# Side-chain swaps in a minibinder against an Arsenicicoccus DUF2505 protein

The target is a DUF2505 domain-containing protein from Arsenicicoccus.

Target sequence: MVSWPRRGRPRPTPTLTRPDVERLGLARQDRVLAVLEAPSSDLRLVITQHQLVLLPDVGTPVARPWHLVDRGAWSREDDALTVTWVDGSAAWRFALPEPDATALAALRERVQASVITHHDVKVHGGRGSVRVVVRNDLATREVLVQTLYGQGVVAGDPAVERAVASATAELRDAVGLPPQD

Starting minibinder sequence: MRELPEEFWEALHEAIEDNSDGWVEEDGTFYDFTAEGFRPLMEEYGLTEEELKEYIREYYRRKKQ

The predicted pose of the binder on its target:
């Protein structure tokens, strides 16, 4: 007899099979924290301590460290999770109509754990914004500085890049990194 | 949902950005409403958490247009 989930309880977190875990190829000190299933896409999104992994049912997983996440966005209206990347890689988008809330919270927590601090700079006369963010590589503990250009901001504009350079220098100094450029 | 002035929407934008270090929840589910950006806004405009969630959803709806 097949029964449905009880009302008011979160969906059970799916488990990974031993072959699934072997396919992940996790570093010895890494571990799985949660799994989000995207069954319409035949894949799972695996939240580990060090990285976010796209695990298809068949084929090679794609793993990316937490500090490469630009933003994760959950939309109840669209029933979708979107993950964008600081390196310009194509966004990941998953249809997740009723995601496990614990797994979503783990995803959010790992992204935010990789953020040490930030500084926002208004540009284009206040019509745009750039965020300079200090990240932590959660696997290596390396501290990194990234620039996140807001919508409509012209990267490469001399005034924008001067403002970014000034904010970057201030943040590097504040967190004890040596000067750059 | 009652109409609020432009300075409310500007303050809401700032609160969302301050609490969106790498994560966006468009219905407000995971925001800490006791945080500095949200709590003063709720107190100034007399909003409950559920009311503020409605404004957060509207904020994102407007951005998609």
């Amino acid at each position: 007899m097949v029964s449905w989930p009880r009302r008011g309880r979160p969906r059970p977190t799916p488990t990974l099979t031993r072959p699934d875990v072997e396919r992940l190829g996790l570093a010895r000190q890494d571990r799985v924290l949660a799994v989000l299933e995207a069954p319409s896409s035949d894949l799972r999104l695996v939240i580990t301590q060090h990285q976010l992994v796209l695990l298809p049912d068949v084929g090679t997983p794609v793993a990316r460290p937490w500090h490469l996440v630009d933003r994760g966005a959950w939309s109840r209206e669209d029933d979708a999770l979107t993950v964008t990347w600081v390196d310009g890689s194509a966004a990941w988008r998953f249809a997740l109509p009723e995601p496990d809330a614990t797994a979503l919270a783990a995803l959010r927590e790992r992204v935010q754990a990789s953020v040490i601090t930030h500084h926002d700079v208004k540009v284009h006369g206040g019509r745009g914004s750039v965020r300079v963010v200090v990240r932590n590589d959660l696997a290596t503990r390396e501290v990194l500085v990234q620039t996140l250009y807001g919508q409509g901001v012209v990267a490469g504009d001399p005034a924008v890049e001067r403002a970014v350079a000034s904010a970057t220098a201030e943040l590097r100094d504040a967190v004890g990194l040596p000067p750059q450029d | 949902m009652r109409e609020l002035p432009e300075e409310f929407w500007e303050a809401l934008h700032e609160a969302i950005e301050d609490n969106s270090d790498g994560w966006v929840e468009e219905d407000g589910t995971f925001y800490d409403f006791t945080a500095e950006g949200f709590r003063p806004l709720m107190e100034e405009y007399g909003l409950t958490e559920e009311e503020l969630k409605e404004y957060i959803r509207e904020y994102y709806r407007r951005k998609k247009q």

All structures, and all judgments of whether a swap strengthens, weakens or preserves binding, are computed rather than measured.

## G22P

The G22P design is predicted to hold the target more weakly than the starting design. The binder's G22, in the loop before its first strand, forms a backbone hydrogen bond with target G72. The proline variant cannot be placed reliably, perhaps because the loop, in this sequence context, accommodates a rigid ring poorly.

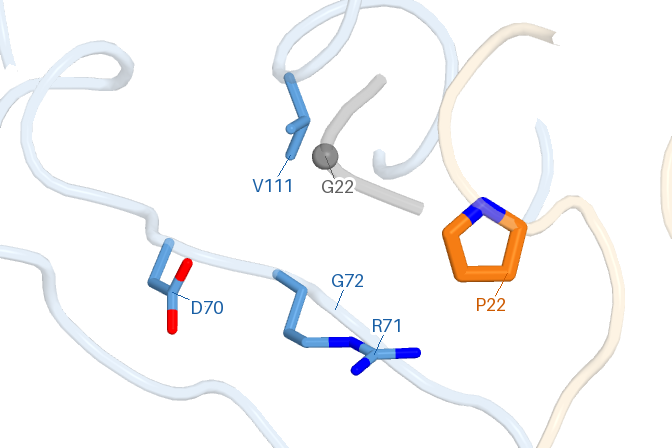
G22P laid onto the earlier design's pose, with the old side chain gray, the new one orange and target D70, R71, G72 and V111 blue. The close-ups each come from a single predicted structure, whose polar contacts are dashed; the description keeps to bonds found in a majority of the models.

## E25D

If E25D is introduced, binding is expected to suffer. The binder's E25, on the first strand, only grazes target W74, and no dependable binding mode emerges for aspartate. So faint a contact does not explain the cost of shortening the side chain.

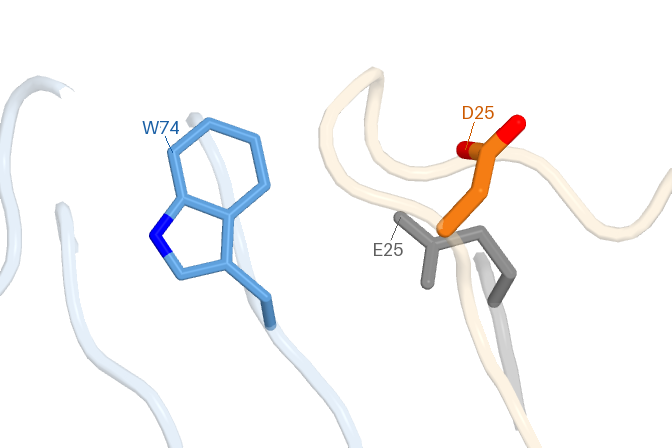
E25D beside target W74.

## W23Y

Assessed for binding, the W23Y design is computed to fall below the current lead, still the starting sequence. From the binder's strand, W23 rests against target G72, L81, L104, L107 and R108, a largely hydrophobic pocket. The tyrosine's position is uncertain, but its smaller, more polar ring probably fills this space less well.

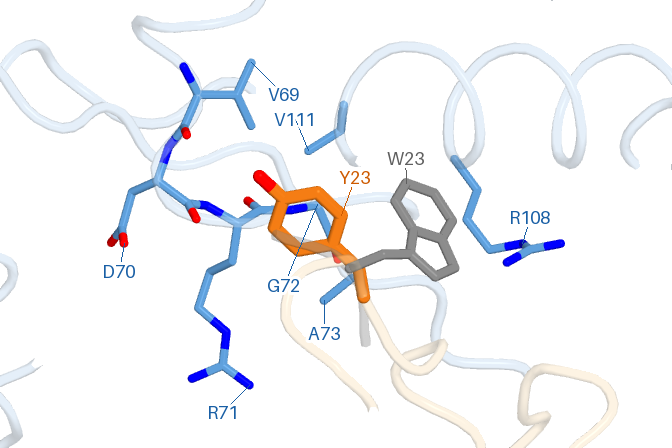
W23Y laid onto the earlier design's pose, near target G72, A73, R108 and V111.

## V24H and E26V

With V24H and E26V, the modelled association is weaker than in the current lead. Binder V24 lies against target R71 and A73 and pairs its backbone with G72, while binder E26, just past the strand, touches and hydrogen-bonds to target S75. The variant has no trustworthy placement. Either polarity at 24 or its removal at 26 could be responsible.

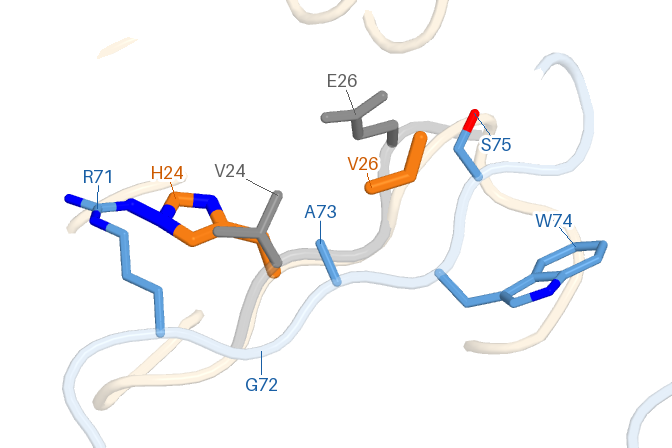
V24H and E26V along target R71 to S75.

## E14D

Introducing E14D brings a predicted improvement. On the binder's first helix, both glutamate and the shorter aspartate form a salt bridge with target K122, so this contact alone does not explain the gain.

Elsewhere, target Q112 gains a backbone hydrogen bond with binder S20 and packing from binder W23, while binder E26 approaches the like charge of target D78. Binder D21 loses its links to target H118 and R131, and binder F30 leaves target L104. The shorter side chain may let the binder settle differently. This design becomes the current lead.

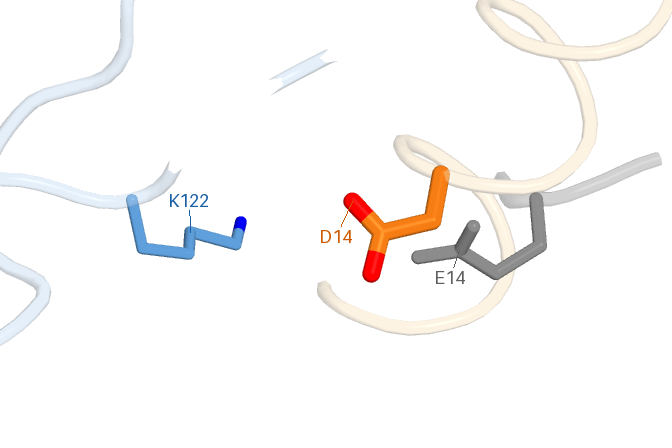
E14D beside target K122.

## F30V

The F30V design is predicted to bind far less strongly than the current lead. The binder's loop residue F30 leans on target R108, and the valine variant finds no convincing fit. An aromatic face can interact favorably with arginine, whereas valine offers neither a ring nor a complementary charge, which may account for the loss.

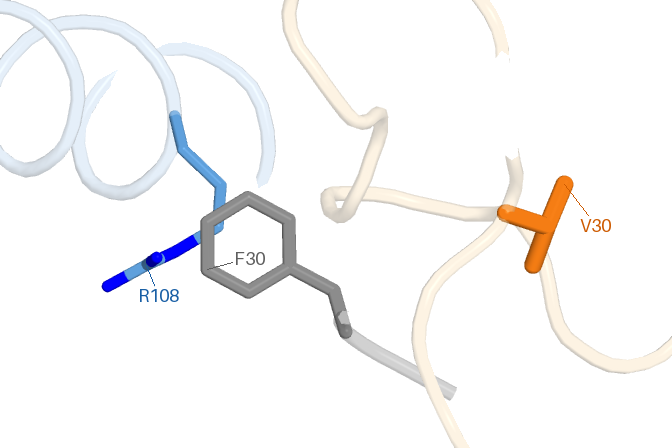
F30V laid onto the earlier design's pose, beside target R108.

## V24W and E26L

In the design with V24W and E26L, computed binding is much weaker. In the current lead, binder V24 pairs its backbone with target G72 and W74, and binder E26 pairs with W74 while hydrogen-bonding to target S75. The new contacts are unresolved. Tryptophan may crowd the paired backbones, and leucine has no polar group for S75, but their effects cannot be separated.

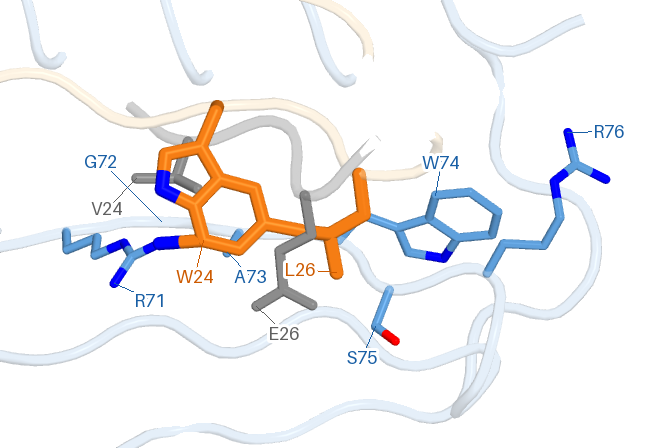
V24W and E26L along target R71 to R76.

## E26S

If E26S is made alone, the predicted verdict is severe impairment. Serine removes the binder's negative charge near target D78, which might seem helpful, yet the complex cannot be modelled with confidence. Glutamate's reach, which lets it lie against and hydrogen-bond to target S75, plausibly outweighs that repulsion.

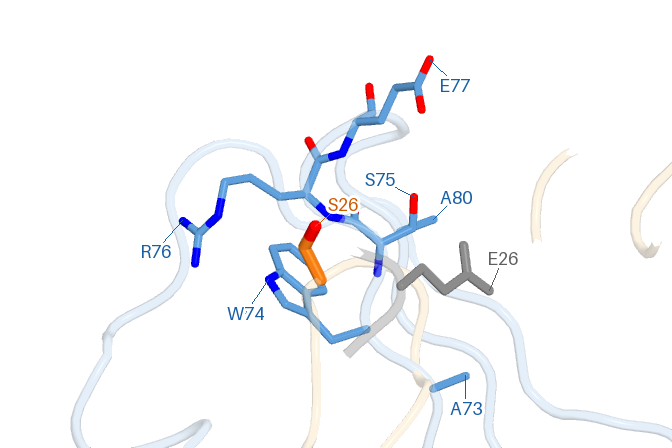
E26S laid onto the earlier design's pose, near target W74, S75, R76 and E77.

## W23Y again

Reassessed in the current lead, W23Y is computed to bind far less strongly. The binder's W23 now contacts target G72, L81, L107, R108 and Q112, and tyrosine again yields no reliable arrangement. A loss in both backgrounds suggests that the pocket needs the broad indole ring.

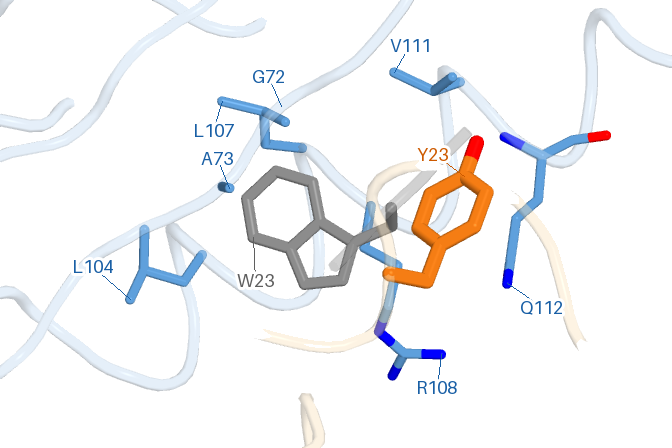
W23Y among target G72, L104, L107, R108, V111 and Q112.

## E25V

The E25V design has a far weaker predicted hold on the target than the current lead. Binder E25 now rests against target W74, while valine's contacts remain undetermined. Valine generally suits strands, so the losses with both valine and aspartate point to a need for glutamate's length, possibly together with its charge.

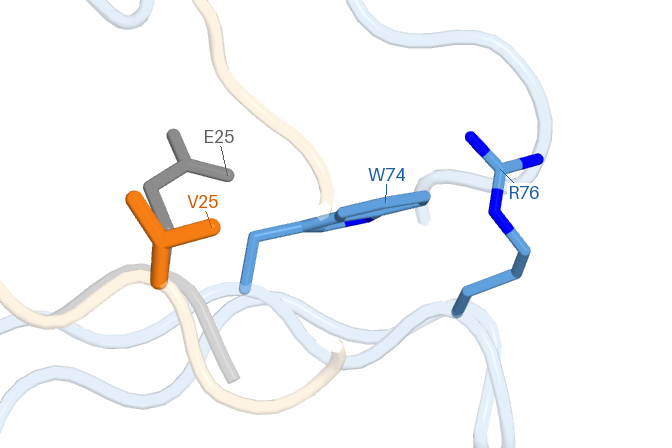
E25V near target W74 and R76.

## D18R and E25F

When D18R and E25F are introduced together, binding is expected to deteriorate sharply. Binder D18, on the first helix, sits near the like-charged target D120, so arginine could relieve a repulsion, although target K122 is also nearby. Phenylalanine replaces the binder glutamate that lies on target W74. No credible complex emerges, and although the earlier swaps at 25 cast suspicion on E25F, neither change is isolated.

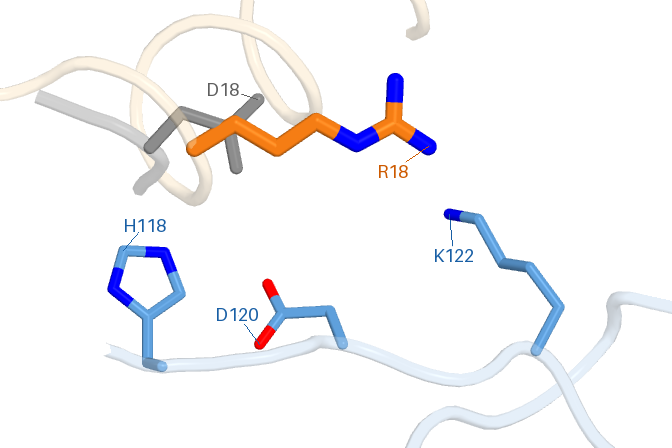
D18R laid onto the earlier design's pose, near target H118, D120 and K122.

## F30D

The F30D design is modelled as binding more strongly than the current lead. Aspartate keeps the binder loop in contact with target R108 and adds a salt bridge to it. Set beside the valine result, this suggests that the position rewards a good partner for arginine more than hydrophobicity.

Binder E26 also moves clear of target D78. The gain comes despite binder S20 losing its hydrogen bond to target Q112 and binder K64 nearing the positive target R93. F30D joins E14D in the current lead.

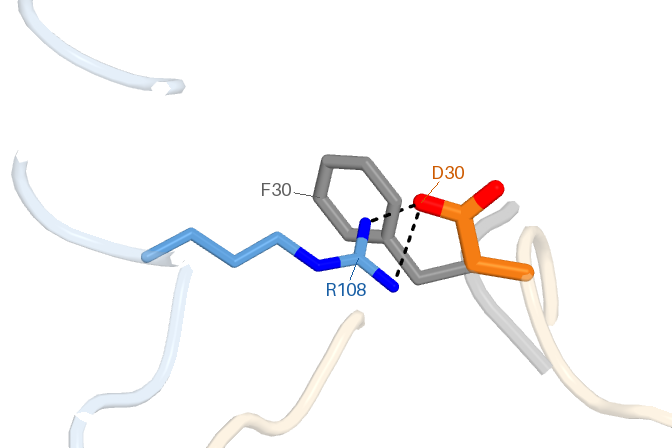
F30D beside target R108.

## D21N

In the D21N design, predicted binding is about as strong as in the current lead. Aspartate and asparagine in this binder loop both touch and hydrogen-bond to target Q112, so the charge appears dispensable. The swap is not carried forward.

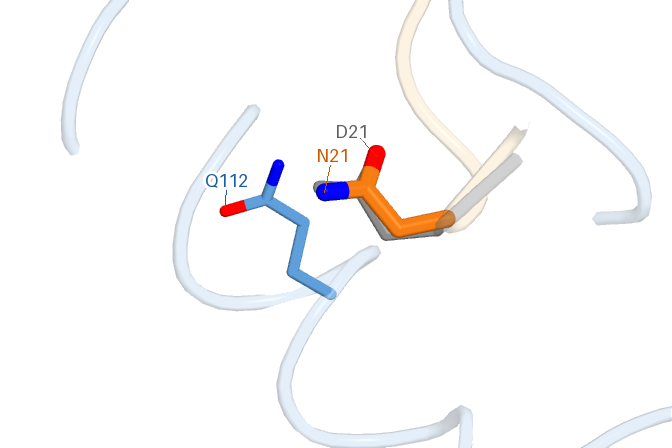
D21N beside target Q112.

## D21G and G22P

If D21G and G22P are combined, the computed verdict is improvement. Binder G21 gives up the aspartate's contacts with target Q112 and merely brushes target R71 and R131. Binder P22 keeps the backbone hydrogen bond with target G72 and adds packing against V111, Q112 and V115.

Nearby, binder D18 replaces D14 as the salt-bridge partner of target K122. Target R131 loses a salt bridge with binder E17 but gains a backbone hydrogen bond with binder S20, and binder W23 reaches target V111.

Since G22P alone is unfavorable in the starting design, a neighboring glycine may supply the flexibility needed to seat the proline ring. This remains an inference, because D21G is never tested alone and the background now includes E14D and F30D. Both new swaps enter the current lead.

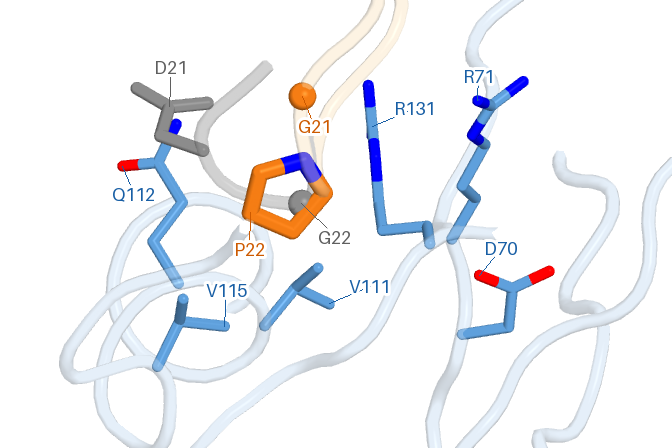
D21G and G22P near target R71, V111, Q112, V115 and R131.

## P22W

The P22W design is predicted to bind far less strongly than the current lead. The binder's new tryptophan retains the backbone bond with target G72 and the contact with V115, but leaves target V111 and Q112 for H118, R131 and V133. Binder E17 loses its backbone hydrogen bond to target R131, and binder W23 loses target Q112.

Binder G21 gains a backbone hydrogen bond to target R71, and binder D18 escapes the charge of target D120, but these evidently do not compensate. Proline's compact shape and backbone restraint probably suit this loop better than added bulk.

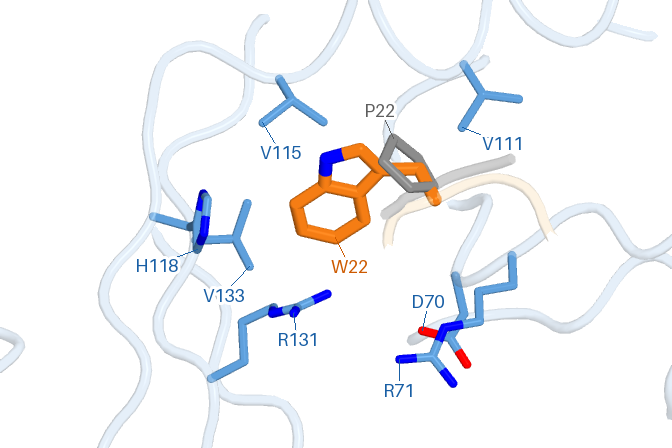
P22W among target R71, V111, V115, H118, R131 and V133.

## The resulting design and the target's preferences

The best design carries E14D, D21G, G22P and F30D, and is predicted to bind far better than the starting one.

Final sequence: MRELPEEFWEALHDAIEDNSGPWVEEDGTDYDFTAEGFRPLMEEYGLTEEELKEYIREYYRRKKQ

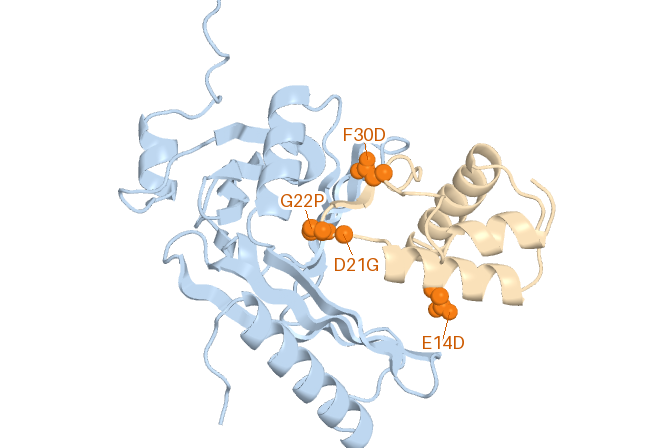
The whole final complex, with the target pale blue, the binder pale orange and the side chains that differ from the start as orange spheres.

The predictions favor a binder whose residues 22 to 26 run along target G72 to S75, held by backbone hydrogen bonds. Tryptophan at binder position 23 anchors this segment in the pocket lined by target L81, L104, L107 and V111. Proline at 22 covers target V111, Q112 and V115, but is favored only in the design that also has glycine at 21. Valine at 24 is worth retaining, although its replacements are tested only alongside other swaps.

Around this core, the predictions favor acidic side chains of suitable length. Aspartate at binder position 30 pairs with target R108. Glutamate at 25 reaches target R76 and R108 in the final model, and glutamate at 26 lies along target S75. Aspartate is preferred at 14, though its salt bridge does not persist. Binder E17, D18 and D27 pair with target R71, K122 and R76, respectively, while binder R61 and K64 meet target E77 and D78; none of these pairs is tested in isolation.

The changes to avoid, on these predictions, are tyrosine at binder position 23, tryptophan at 22, shorter or hydrophobic replacements for the glutamates at 25 and 26, and a small aliphatic side chain at 30.